An arginine on a helix stands out at this site on the DUF3240 family protein from Algimonas, offering a binder both a charged tip for hydrogen bonds and a long stem to lie against. Around it are leucines, acidic residues and a loop bearing a tyrosine. The binder is a nanobody, numbered sequentially along its chain. Structures and binding outcomes here are all predictions, untested by experiment.

Target: MFSNATKLTVIAERLLQDRLIDMLYAGGAKGHTLFDGSGKGEHGDRVGDRASVIHDFTIVQIDAVFGKDHQARKVAEEIAEDVFIDYAGIVYLSPVEVIRAKRF

Starting nanobody: QVQLVESGGGLVQAEGSLRLSCLVSGDLFGLFSTGWYRQAPGKQREFVARITKEGDTKYADSVRGRFTISKDNSKKTLYLQMGSLQPEDTAVYYCRLNAPRVYWGQGTQVTVSS

A model of the two together, with the target as the first chain:
């Protein structure tokens, strides 16, 4: 019932969102989940918005589950080498157990 | 809007030198890393060199010590000085701007004869 898979998580500036999603799908992702990192960048005029850890900076988190660990690793390396050479961000891999892994 | 135009390619004998230029139109030059890639016939495009906006450089192992990347922000121009050229350096050379959206030039042919 459960199958082993690898979840790739990338956290980066929102302006990179479309590029990162394209890289994930080119590397074999079958879907992704997008998490808004807060929308707190230059738009926050309130004290609370300015005081938050990410208020002056808009970030996104993108998760994608890969059925093949080597696909996830290759994409993560490409992101680090091609994107993070010039942009702040992090990519990491998490082992997961999934149901219906044949769909990934 | 943003255009990258390479020049300086041509035919050169082995052990010769060439200097490639890439003129970047628009306001993005100097804000992002720029670099050179190349594609030989029948091969995938490969990294050659890049320079960050701060001036930090990185080179492929195959060109280290022979090629030098540099830029002139006032002229919005990226350079690649290629020395000790070998036939294996024959390729179309592309300029690349690593903004959030990646921009490529159309390429310039470098041919190194033996």
């Amino acid at each position: 019932m459960f199958s082993n898979a690898t979840k790739l998580t990338v956290i980066a500036e929102r302006l990179l969102q479309d590029r990162l999603i394209d890289m994930l799908y080119a590397g074999g992702a079958k879907g992704h989940t997008l998490f808004d990192g807060s929308g707190k960048g230059e738009h926050g005029d309130r004290v609370g918005d300015r005081a938050s850890v990410i208020h002056d900076f808009t970030i996104v988190q993108i998760d994608a589950v890969f059925g093949k660990d080597h696909q996830a690793r290759k994409v993560a390396e490409e992101i680090a080498e091609d994107v993070f050479i010039d942009y702040a961000g992090i990519v990491y891999l998490s082992p997961v157990e999934v149901i219906r892994a044949k769909r990934f | 809007q943003v255009q990258l135009v390479e020049s300086g390619g041509g035919l050169v004998q082995a052990e010769g030198s060439l200097r490639l230029s890439c003129l970047v139109s628009g306001d993005l030059f100097g804000l992002f890393s720029t670099g050179w890639y190349r594609q030989a016939p029948g091969k995938q495009r490969e990294f050659v060199a890049r320079i960050t906006k701060e001036g930090d450089t990185k080179y492929a192992d195959s060109v280290r010590g022979r090629f030098t990347i540099s830029k002139d922000n006032s002229k919005k121009t990226l350079y690649l000085q290629m020395g000790s050229l070998q036939p294996e350096d024959t390729a179309v050379y592309y300029c690349r701007l690593n903004a959030p959206r990646v921009y490529w030039g159309q390429g310039t042919q470098v041919t190194v004869s033996s």

At the start, the binder's CDR3 lies against target L15, R19, D82, D86 and Y87, CDR1 meets target D86 and Y87, and CDR2 reaches target I85. Each variant is made from, and compared with, the best design so far, called the baseline.

P100I replaces the CDR3 proline that rests against target L15 and Y87. For this variant, the predicted association with the target is disfavored relative to the baseline. No reliable pose emerges. Isoleucine is also nonpolar, so proline's compact ring or its restraint on the backbone may be what counts.

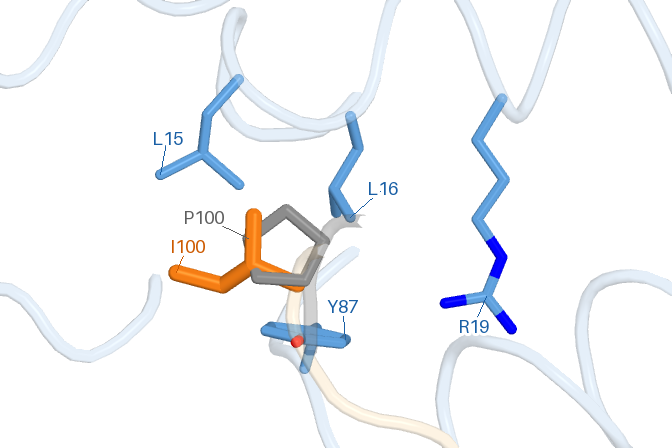
P100I near target L15, L16, R19 and Y87, with the old side chain gray, the new one orange and target residues blue. In every panel, a dashed line is a polar contact in that particular model; the text goes by what most predictions agree on, which may be fewer bonds.

V102Y changes a CDR3 valine that lies against target R19. The substitution is predicted to hinder binding. The variant has no dependable placement, perhaps because an aromatic ring is too large for the space beside the arginine.

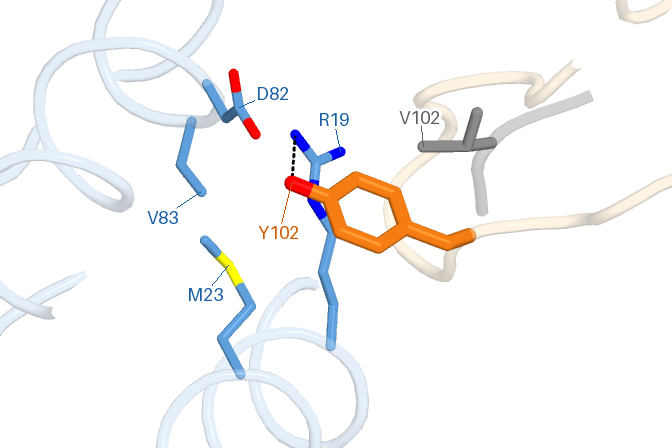
V102Y with target R19, M23, D82 and V83.

R50I removes a CDR2 arginine that leans on target I85. Modelled binding after the change is worse than that of the baseline, and the pose becomes uncertain. Isoleucine might seem a natural partner for I85, but it lacks arginine's reach and its charge, which may suit this acidic stretch of the target.

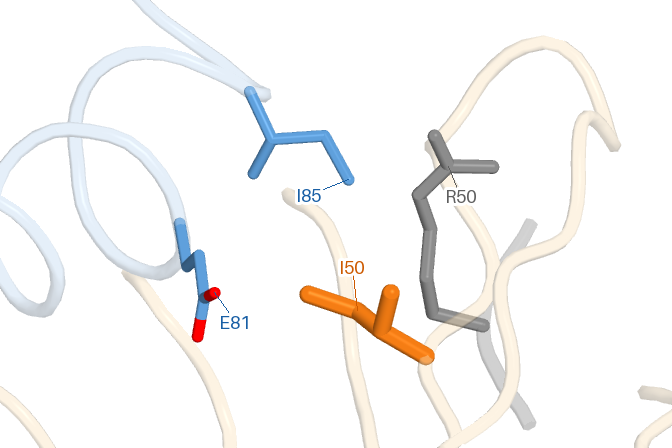
R50I with target E81 and I85.

D56T and V102P come together, one at a CDR2 aspartate with no lasting target contact, the other at the valine against target R19. The computed association is favored over the baseline, and both substitutions are carried forward. T56 still makes no steady contact, while P102 lies against R19 and the backbone of binder P100 gains a hydrogen bond to that arginine. Proline may hold the loop in a useful shape, though removing the negative charge at 56 could also contribute.

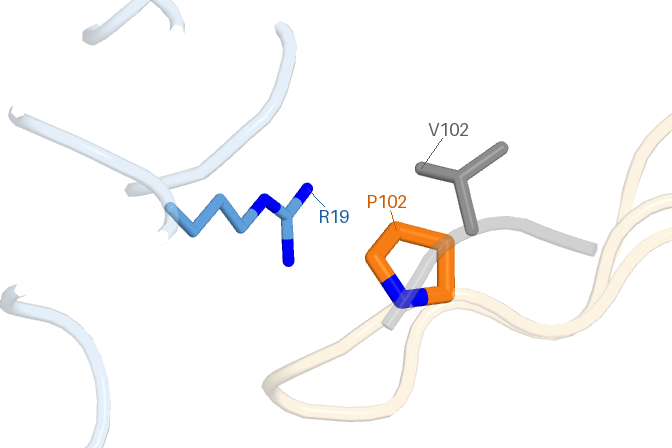
V102P beside target R19.

P100E puts a glutamate in place of the proline that touches target L15 and Y87 and now hydrogen-bonds to target R19. This is predicted to hinder binding severely, and no convincing complex forms. Although R19 is nearby, the swap probably brings a charge onto a nonpolar patch while giving up the ring's fit.

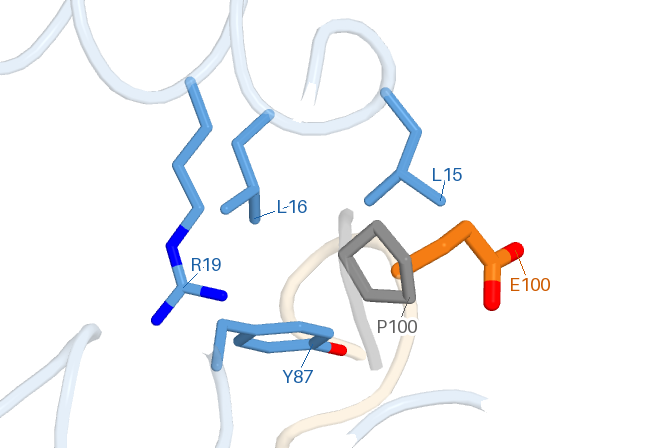
P100E laid onto the earlier design's pose, with target L15, L16, R19 and Y87.

F32V shrinks the CDR1 phenylalanine that sits against target Y87. Predicted binding is better than that of the baseline, so V32 is kept. The valine rests on target D86 instead. A smaller side chain may let CDR1 settle more comfortably against the target loop.

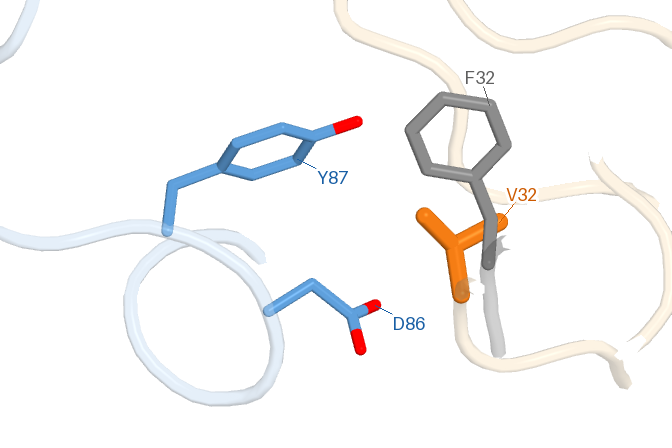
F32V with target D86 and Y87.

P100Y sets an aromatic ring where the proline meets target L15, Y87 and R19. The modelled association is strongly disfavored relative to the baseline. The variant cannot be placed with confidence, which suggests that a large ring cannot stand in for proline's small, rigid one.

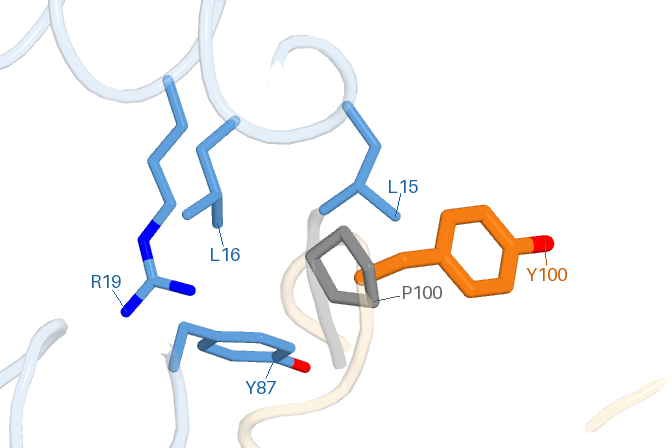
P100Y laid onto the earlier design's pose, with target L15, L16, R19 and Y87.

N98Y and P100W change that same proline along with a CDR3 asparagine. Binder N98 hydrogen-bonds to target R19, D86 and the backbone of D82, and through its own backbone to Y87. The pair is predicted to hinder binding greatly, leaving no trustworthy pose. Tyrosine is unlikely to reproduce the amide's close network and tryptophan probably crowds its neighbors, but their shares of the loss cannot be separated.

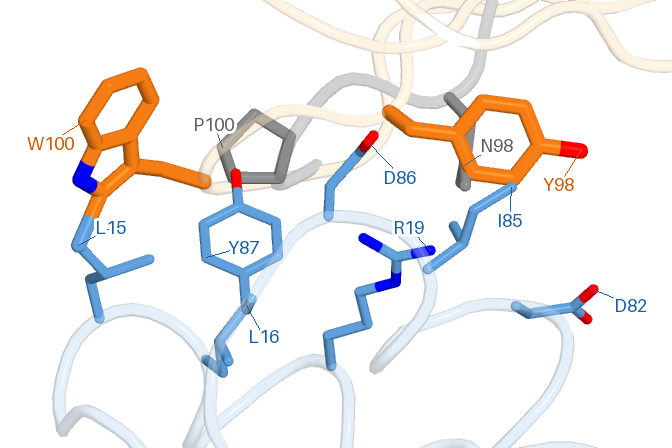
N98Y and P100W with target L15, L16, R19, D82, I85, D86 and Y87.

A99V enlarges a CDR3 alanine whose backbone hydrogen-bonds to target R19. Computed binding is worse than that of the baseline. The bond survives, so the contacts do not explain the decline; the loop may simply accommodate a larger side chain poorly.

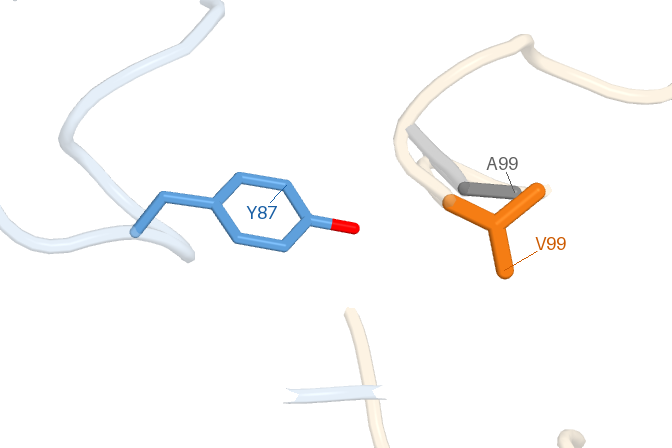
A99V near target Y87.

A99M and P100T alter both residues whose backbones bond to target R19, including the proline against target L15 and Y87. The predicted association is disfavored relative to the baseline. M99 keeps its bond to R19. T100 touches target L15, L16 and Y87, and its backbone bonds to Y87 instead of R19. The compact threonine appears to fit, but lost rigidity or extra bulk at 99 may outweigh its new contacts.

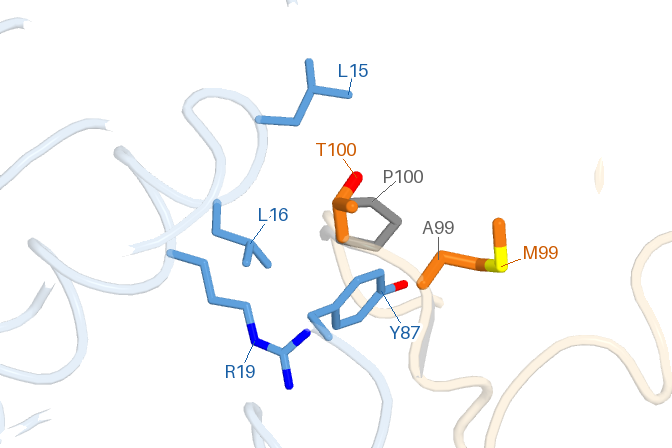
P100T and A99M with target L15, L16, R19 and Y87.

V32I and P102V lengthen the valine on target D86 and restore the original residue against target R19. Together they are predicted to be about binding-neutral, and the baseline stays. Both new side chains keep the same partners, though binder P100 loses its backbone bond to R19. Either that bond matters little or the isoleucine makes up for it.

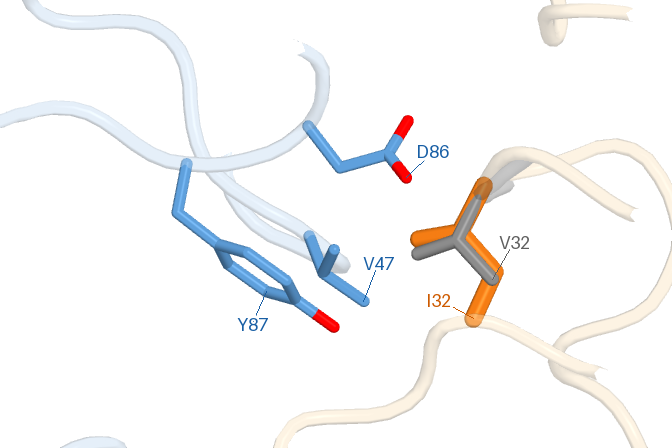
V32I with target V47, D86 and Y87, the old binder laid onto the new pose.

K58Y and P102L replace a CDR2 lysine, which in the baseline forms a salt bridge with target E81, and the proline against target R19. Modelled binding is worse than that of the baseline. Y58 lies on target I85, L102 stays against R19, and binder R50 gains a salt bridge with target D82. The E81 bridge and the bond from binder P100 to R19 are gone, however, and the gains apparently do not offset these losses or leucine's bulk.

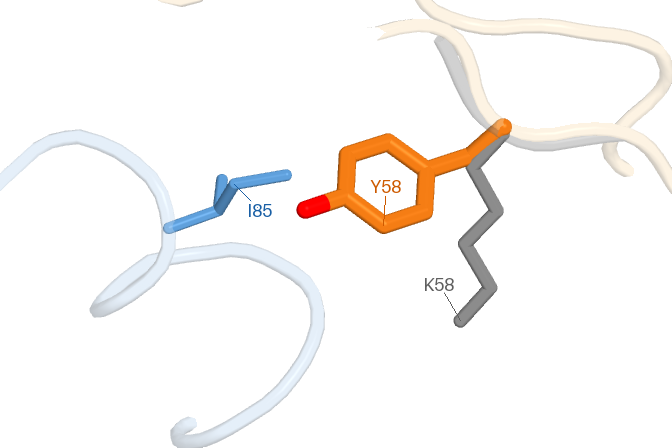
K58Y with target I85, the old binder laid onto the new pose.

V32Y and S33M enlarge neighboring CDR1 residues: the valine on target D86, and a serine that hydrogen-bonds to D86 through both side chain and backbone. The computed association is heavily disfavored relative to the baseline. Y32 only grazes target Y87, and M33 only brushes D86. Methionine has no hydroxyl to offer the aspartate, and the combined bulk probably pushes CDR1 away.

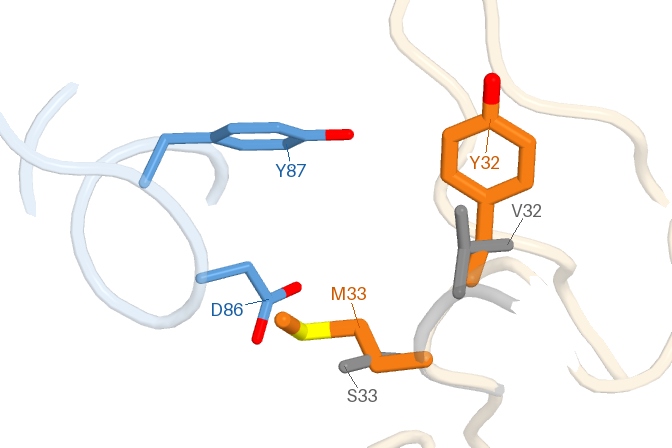
S33M and V32Y with target D86 and Y87, the old binder laid onto the new pose.

L31E and S33T change a CDR1 leucine that has no steady target contact and the serine bonded to target D86. The pair is predicted to help binding, and both enter the baseline. E31 makes only glancing contact with target V47, while T33 preserves the side-chain and backbone bonds to D86. Threonine may hold the hydroxyl more firmly, or glutamate may suit an exposed position better than leucine; the contacts do not decide between them.

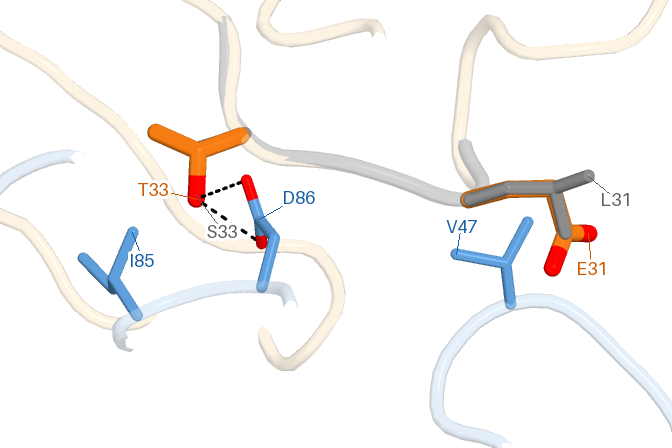
S33T and L31E with target V47, I85 and D86, the old binder laid onto the new pose.

L28W and P102E replace a CDR1 leucine that just brushes target V47 and the proline against target R19. Predicted binding is worse than that of the baseline. W28 merely skims target Y87. E102 forms no salt bridge with R19 and sits close to target D82, so repulsion between like charges is a plausible contributor.

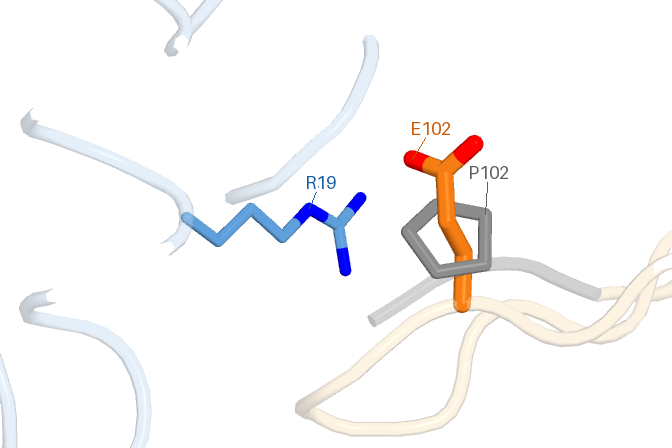
P102E beside target R19.

K53T changes a CDR2 lysine with no persistent target contact. The modelled association is disfavored relative to the baseline. T53 makes no steady contact either, leaving the result unexplained by the interface contacts.

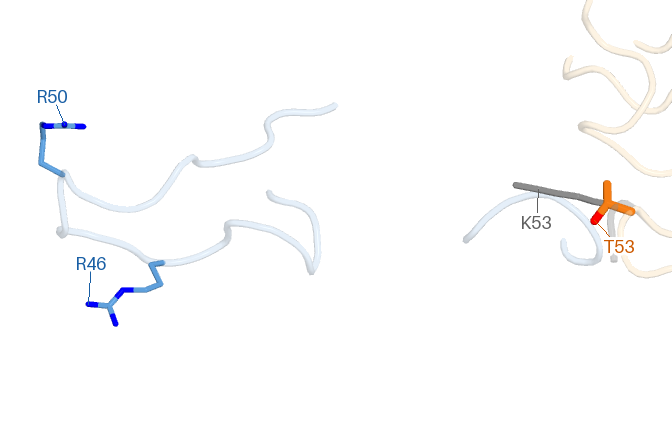
K53T with the target's R46 and R50.

V32I and K58G alter the valine on target D86 and the lysine paired with target E81. The combination is predicted to hinder binding. I32 still rests on D86, but G58 makes no lasting contact, and binder T33 takes over from binder R50 against target I85. Since I32 was tolerated in another pairing, the lost salt bridge or glycine's flexibility is the likelier cause.

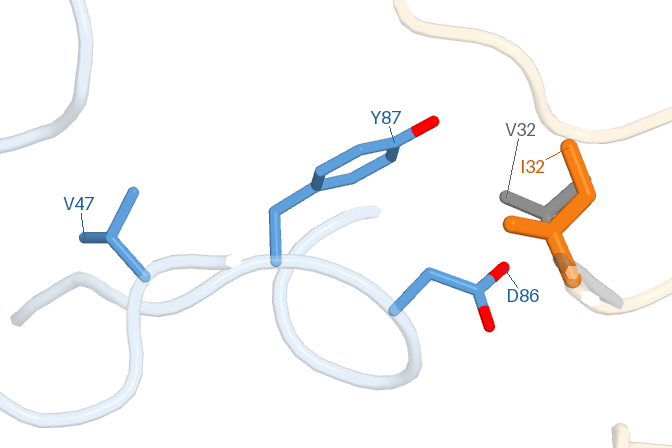
V32I with target V47, D86 and Y87.

T33E and K58N replace the threonine bonded to target D86 and the lysine paired with target E81. Computed binding is far worse than that of the baseline, with no credible pose. One substitution puts a carboxylate where a hydroxyl met an aspartate, and the other removes a complementary charge. Both probably clash with the preferences of this acidic surface.

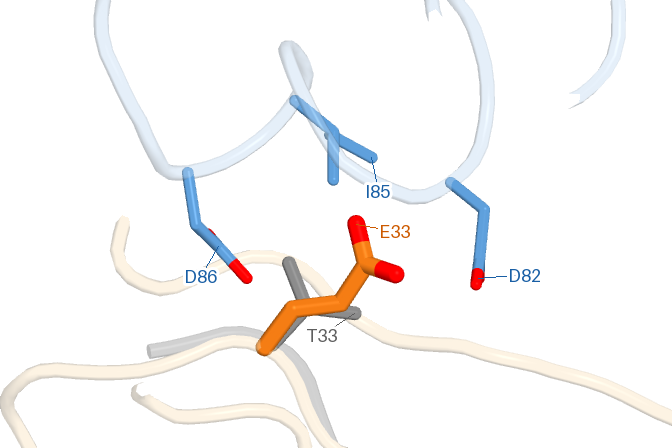
T33E laid onto the earlier design's pose, with target D82, I85 and D86.

The best design overall carries L31E, F32V, S33T, D56T and V102P. It has a confidently modelled interface and is predicted to bind far better than the starting nanobody.

Final nanobody: QVQLVESGGGLVQAEGSLRLSCLVSGDLFGEVTTGWYRQAPGKQREFVARITKEGTTKYADSVRGRFTISKDNSKKTLYLQMGSLQPEDTAVYYCRLNAPRPYWGQGTQVTVSS

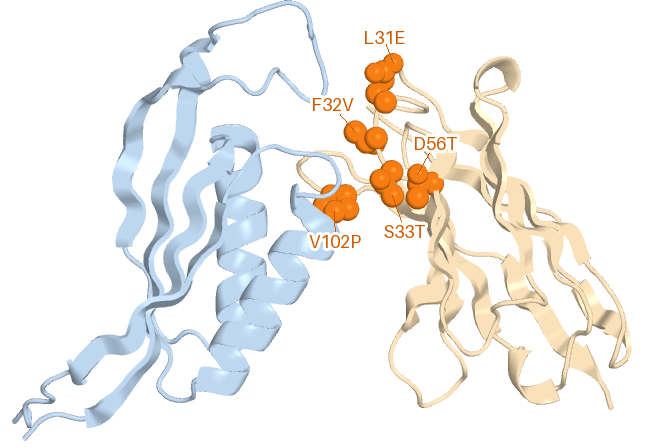
The final complex, with the target pale blue, the binder pale orange and the side chains that differ from the start as orange spheres.

The predictions favor a compact CDR3 fitted around target R19 and Y87. Binder N98 supplies a small amide that links R19 to the backbone of D82 and to D86, while A99 and P100 bond to R19 through their backbones. Position 99 does best as alanine, and position 100 as proline against target L15 and Y87. Position 102 suits a small nonpolar residue against R19, either proline or valine.

At target D86, the favored arrangement is a modest aliphatic side chain at binder position 32 and a small hydroxyl-bearing one at 33. Positive residues meet the other acidic groups: binder K58 pairs with target E81, R101 with D22, and R96 with D82, despite lying near target R19. Binder R50 and T52 cover target I85.

The predictions argue against aromatic bulk at 32, 100 and 102, and against larger residues at 99. Variants that disturb N98, place glutamate at 33, 100 or 102, or give up R50, K53 or K58 also fare worse, although several of those changes appear only in pairs.